# Editing an antibody against a heavy metal response regulator

The target is a heavy metal response regulator from Pseudomonadota, possibly a single domain of it: MRLELTAKEFSLLSVLARRQGEILSKTSIAEMVWDINFDSDANVVEVAIKRLRAKLDGPHEQKLLHTIRGMGYVLENRGAD

The starting antibody Fv, numbered sequentially along each chain: VH: QVQLVQSGAEVKKPGSSVKVSCKASGGNIKKLVISWVRQAPGQGLEWMGWILGFGSFTNYAQKFQGRVIITADESSNTAYMELNSLKSEDTAVYYCAKLRENYGPRGRGGGSFYLDIWGQGTMVTVSS VL: DIVLTQTPLSLPVSLGDQASISCRSSQSLLSSDGNNKLHWYLQKPGQSPKLLIYKASNRASGVPDRFSGSGSGTDFTLKISRVEAEDLGVYFCSQNLEVVRFTFGAGTKLELK

All structures and outcomes here are computed predictions, not experimental measurements.

## Heavy K30R, Y103L, G107S and F113E

Q: Heavy K30 contacts target Q20, heavy Y103 rests on target M32, heavy G107 grazes that region, and heavy F113 packs against target F10 and S11. What do these edits do together?

A: Predicted affinity falls, so the starting design remains the running best. Heavy R30 hydrogen-bonds to Q20, but heavy L103 and E113 find no steady partner. Losing the aromatic packing is a plausible cause, though no edit is isolated.

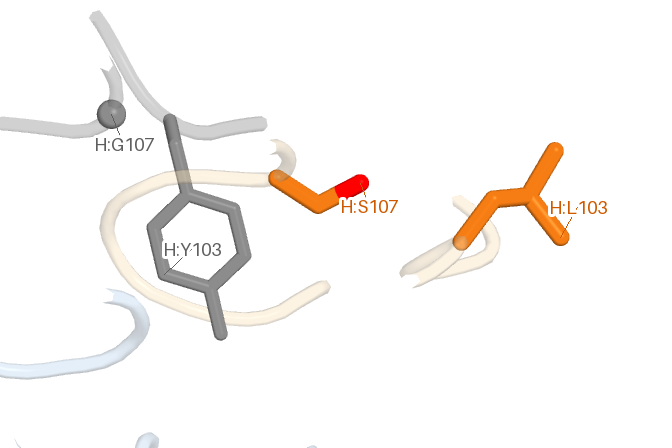
Heavy Y103L and G107S, with old side chains in gray and new in orange; target residues, blue in close-ups, are too distant to appear here. Dashes in these pictures mark polar contacts in a single prediction; only those that persist from model to model count as bonds in the text.

## Heavy R108K

Q: Heavy R108, in CDR-H3, lies against target D35. How does lysine compare?

A: The edit is predicted to be neutral and is not kept. Lysine touches target E31 and D35, so either long, positive side chain seems to suit this acidic patch.

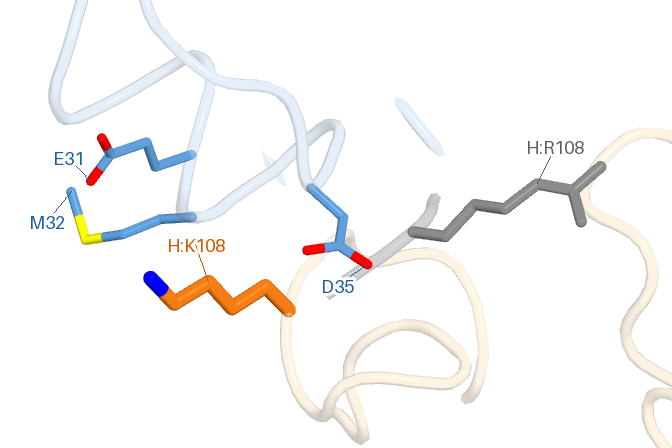
Heavy R108K with target E31, M32 and D35.

## Light V100P

Q: Light V100, in CDR-L3, only brushes target F10. What happens with proline?

A: The modelled interaction gets stronger, making this mutant the running best. Proline packs against F10, probably offering the aromatic ring a snug nonpolar surface, and may also stiffen the loop. The gain comes even though heavy R106 loses its salt bridge to target D35.

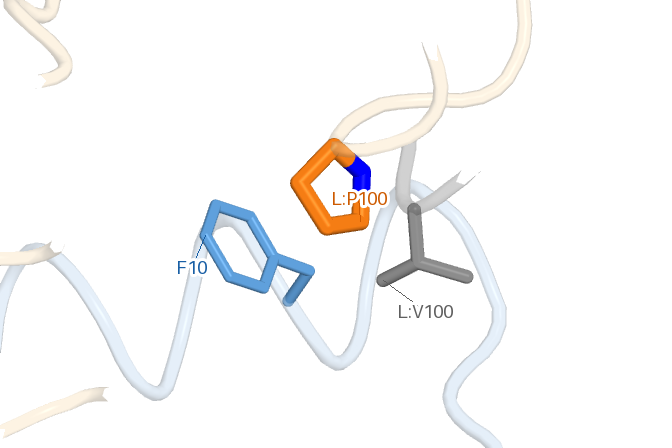
Light V100P with target F10.

## Heavy K30T and light L97I

Q: Heavy K30 packs against target Q20 and hydrogen-bonds to it through the backbone, while light L97 has no stable target contact. How does this pair of edits fare?

A: It outperforms the running best in silico, and both edits carry forward. Heavy T30 keeps the backbone bond, light I97 still has no partner, and heavy G109 gains a backbone bond to target M32. The contacts offer no clear explanation.

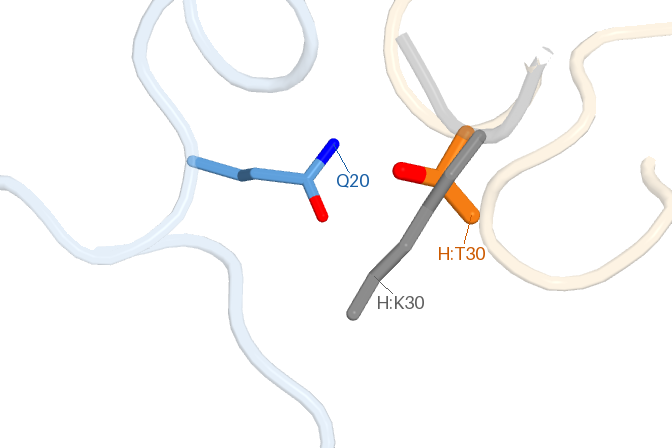
Heavy K30T with target Q20.

## Heavy R108K in a new background

Q: Heavy R108 now forms a salt bridge with target E31. Does switching to lysine matter here?

A: Predicted affinity holds steady, and arginine stays. Lysine makes the same salt bridge, as its positive charge would suggest.

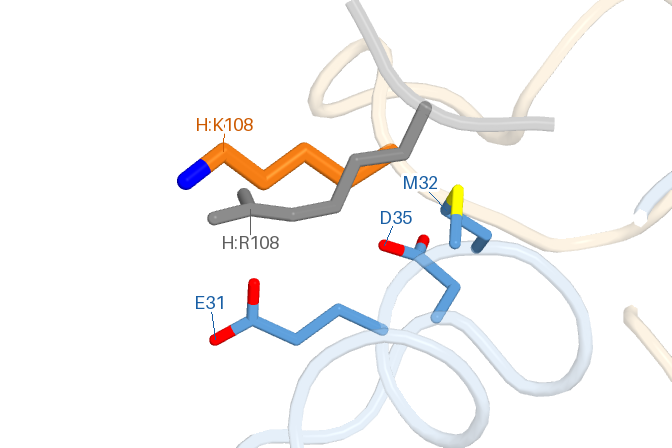
Heavy R108K with target E31, M32 and D35.

## Heavy R108I

Q: What if heavy R108, paired with target E31, becomes an uncharged isoleucine?

A: This too is predicted to be neutral, leaving the running best unchanged. Isoleucine gives up the salt bridge and leans on target D35. The charge apparently adds little, perhaps because water competes for such ion pairs.

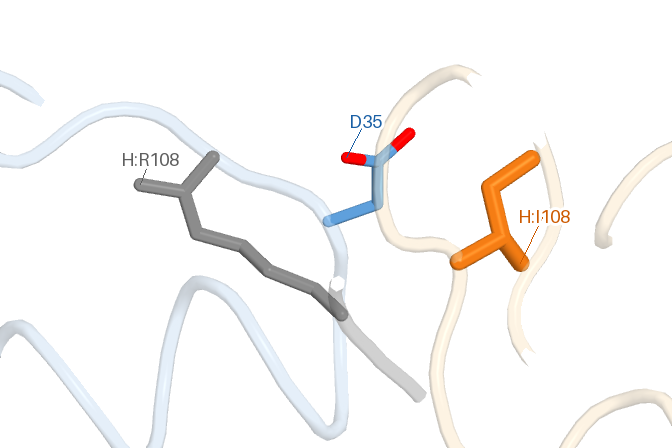
Heavy R108I with target D35.

## Heavy K31R, F54Y, S56G and Y103L

Q: Heavy K31 touches target Q20, and heavy F54 sits against target L64, L75, E76 and N77. Heavy S56 bonds to target M1 through the backbone, and heavy Y103 now packs on and hydrogen-bonds to target R18. What follows from changing all four?

A: The mutant underperforms in silico and is dropped. Heavy R31 and Y54 add hydrogen bonds to the target backbone, and heavy G56 keeps its bond, but heavy L103 loses contact. That loss may outweigh the new bonds, which could themselves be merely replacing bonds to water.

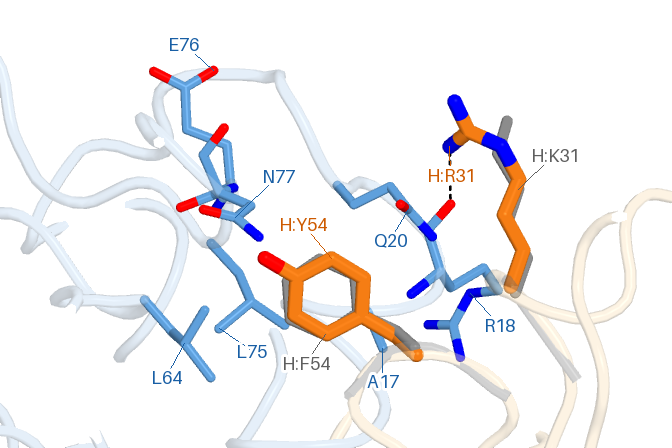
Heavy F54Y and K31R with target A17, R18, Q20, L64, L75, E76 and N77.

## Heavy F57I, R108K, G111I and F113Y

Q: Heavy F57 covers target M1, L3, L56 and L64, and heavy R108 pairs with target E31. Heavy G111 grazes target S11, while heavy F113 lies on target F10, S11 and S14. How does this combination do?

A: It is predicted to be beneficial and becomes the running best. Heavy I57 settles among target L3, L13 and L56, heavy I111 reaches target V15, and the backbone of heavy K108 bonds to target D35. Heavy Y113 keeps the ring packing and adds hydrogen bonds to the serines. Extra nonpolar contact and a well-placed hydroxyl probably help, but the credit cannot be divided.

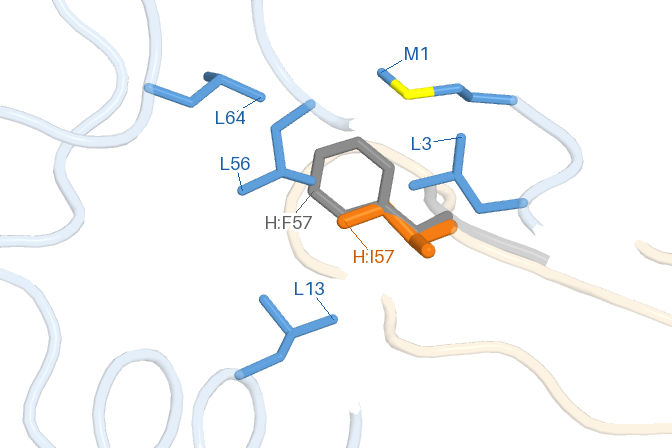
Heavy F57I with target M1, L3, L13, L56 and L64.

## Heavy Y113K

Q: Heavy Y113 packs against target F10 and hydrogen-bonds to target S11 and S14. What does lysine do in its place?

A: Predicted affinity falls sharply, so tyrosine stays. Lysine still touches F10 but loses the serines. This lone edit suggests that the site favors an aromatic ring over a flexible, charged chain, consistent with the earlier glutamate.

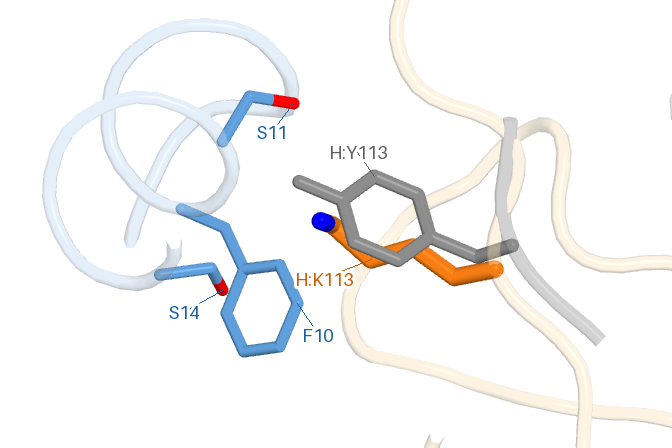
Heavy Y113K with target F10, S11 and S14.

## Heavy F54L, G55D, G109L and G110P

Q: Heavy F54 contacts target Q20, L64, L75 and E76. Among the heavy glycines, G55 skims target M1, G109 makes a backbone bond to target D35, and G110 skims target M32 and D35. What is the effect of replacing them all?

A: The set is predicted to be strongly deleterious and is discarded. The model cannot place the antibody reliably, so there are no new contacts to interpret. Glycine permits backbone angles that other residues resist, and removing several may distort the loops.

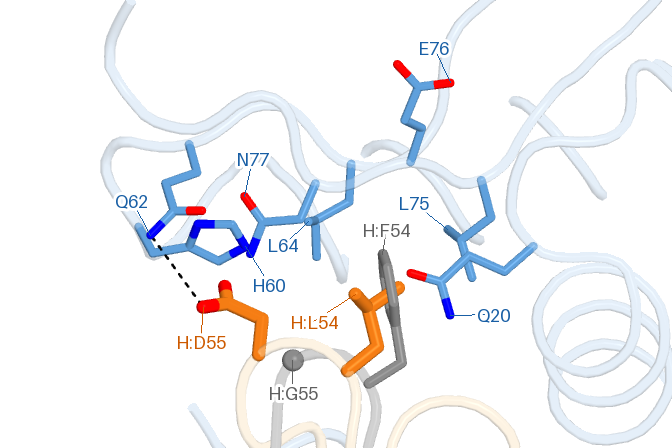
Heavy F54L and G55D with target Q20, H60, Q62, L64, L75, E76 and N77.

## Heavy G110L and light P100Q

Q: Heavy G110 lies at the fringe of target M32 and D35, and light P100 rests on target F10. What do longer side chains bring?

A: The modelled interaction gets weaker, and neither edit is kept. Heavy L110 packs on target S11, while light Q100 still touches F10 and bonds to the backbone of target L5. However, heavy T58 and N59 lose their packing on target R2, so the new contacts may come at the expense of fit elsewhere.

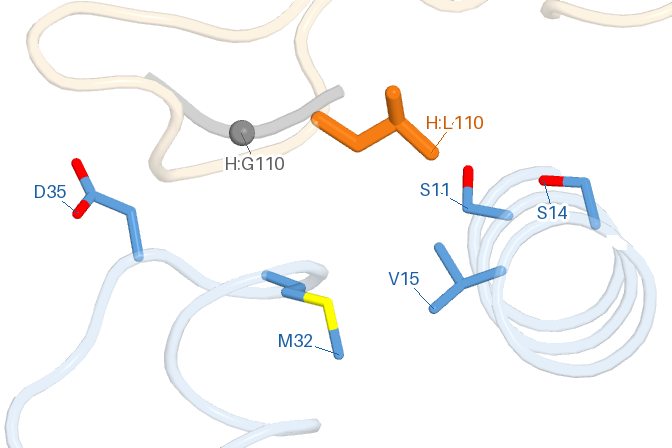
Heavy G110L with target S11, S14, V15, M32 and D35.

## Heavy T30W, F54H, Y103K and I111T

Q: The backbone of heavy T30 bonds to target Q20, heavy F54 lies against target L64 and L75, and heavy Y103 and I111 both pack on target V15. How does this mutant compare?

A: It underperforms badly in silico, and the running best stands. The antibody shifts position: heavy W30, H54 and T111 hardly reach the target, and heavy K103 bonds to the backbone of target M32. More polar side chains probably suit the leucines and valine poorly.

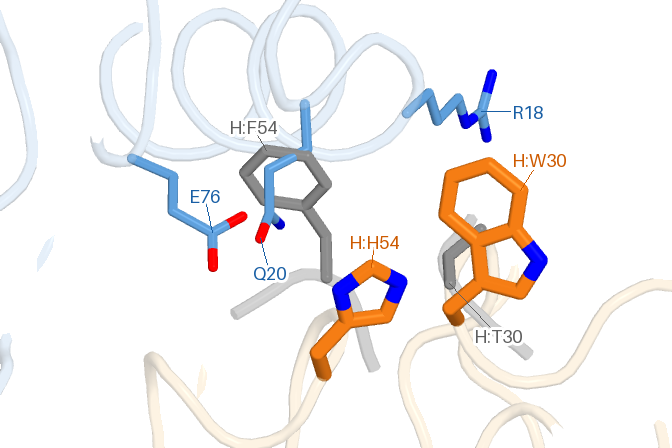
Heavy F54H and T30W with target R18, Q20 and E76.

## Heavy E101D and Y103L, light E98Y and P100G

Q: Heavy E101 forms a salt bridge with target R18, and heavy Y103 touches target V15. Light E98 grazes target A7, and light P100 packs on target F10. Where do these edits lead?

A: Predicted affinity drops steeply, and the edits are set aside. Heavy D101 keeps the salt bridge and heavy L103 packs on V15 and R18, but light Y98 and G100 have no lasting contact. Losing proline's packing and rigidity is a likely contributor.

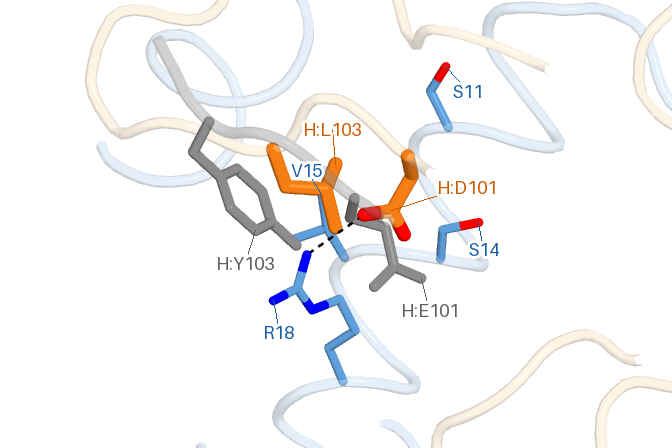
Heavy Y103L and E101D with target S11, S14, V15 and R18.

## Heavy V33L, N59Y and L99I, light R101K

Q: Heavy V33 and L99 press against target F10. Heavy N59 hydrogen-bonds to target E4 and the backbone of target L3, and light R101 forms a salt bridge with E4. What happens when all are exchanged?

A: The modelled interaction gets much weaker, so nothing carries forward. Every new residue loses most or all of its target contact, and heavy T58 loses its backbone bond to L3. Although most of the swaps are chemically conservative, these sites appear to depend on precise shape and reach.

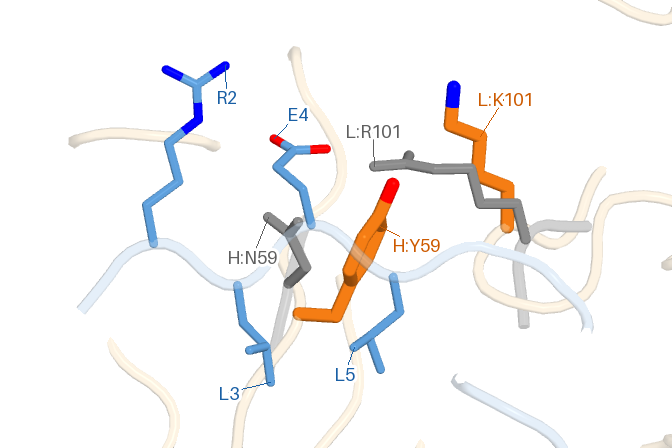
Heavy N59Y and light R101K with target R2, L3, E4 and L5.

## Heavy I57F and N102Y, light S31D and V99A

Q: Heavy I57 sits among target L3, L13 and L56, and light V99 packs on target A7 and F10. Heavy N102 and light S31 have no steady partners. How does this set fare?

A: It is predicted to be deleterious and is not adopted. Heavy F57 regains its earlier contacts but misses L13, light A99 only skims the target, and heavy Y102 and light D31 stay unengaged. Looser packing at L13 and F10 may be responsible, despite a new salt bridge from light D33 to target K8.

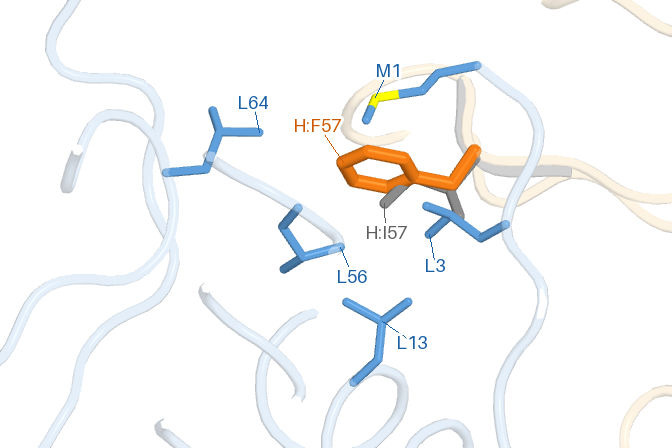
Heavy I57F with target M1, L3, L13, L56 and L64.

## Heavy T58M

Q: Heavy T58 pairs its backbone with that of target M1 and L3 and touches target R2. What changes with methionine?

A: Predicted affinity is essentially unchanged, and threonine stays. Methionine preserves the backbone bonds and adds packing on M1, suggesting that the main chain does most of the work here.

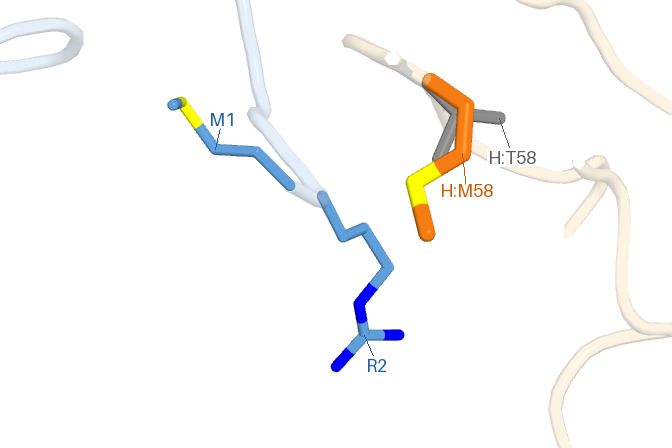
Heavy T58M with target M1 and R2.

## What this target wants from a binder

The overall best carries heavy K30T, F57I, R108K, G111I and F113Y with light L97I and V100P. It far outperforms the start in silico, with a confidently modelled interface.

Its sequence: VH: QVQLVQSGAEVKKPGSSVKVSCKASGGNITKLVISWVRQAPGQGLEWMGWILGFGSITNYAQKFQGRVIITADESSNTAYMELNSLKSEDTAVYYCAKLRENYGPRGKGGISYYLDIWGQGTMVTVSS VL: DIVLTQTPLSLPVSLGDQASISCRSSQSLLSSDGNNKLHWYLQKPGQSPKLLIYKASNRASGVPDRFSGSGSGTDFTLKISRVEAEDLGVYFCSQNIEVPRFTFGAGTKLELK

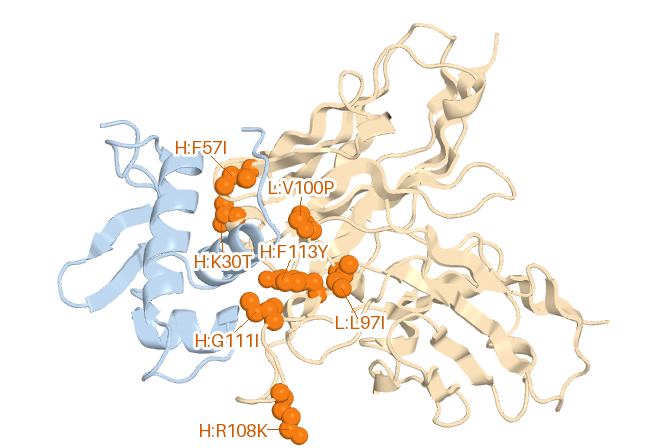
The whole final complex, with the target in pale blue, the binder in pale orange and side chains that differ from the start as orange spheres.

The predictions favor close nonpolar packing around target F10, supplied by heavy V33, W50 and L99 and light V99 and P100. Beside them, heavy 113 does best with an aromatic ring, and tyrosine also engages target S11 and S14. Light P100 and heavy Y113 have the clearest support, since single edits test both positions.

Along the target's N-terminal stretch, the models favor backbone pairing from heavy 56 and 58, with heavy N59 and light R101 holding target E4. Hydrophobic side chains suit the other nonpolar patches: heavy L52 and I57 at target L13, heavy F54 at target L64 and L75, and heavy Y103 and I111 at target V15. Heavy 58 and 108 tolerate the swaps tried.

The predictions argue against charge at heavy 113. Less firmly, because these edits come in groups, they disfavor shrinking the residues around F10, replacing heavy F54 or Y103, and removing several loop glycines at once. Extra hydrogen bonds or salt bridges are not predicted to make up for lost packing.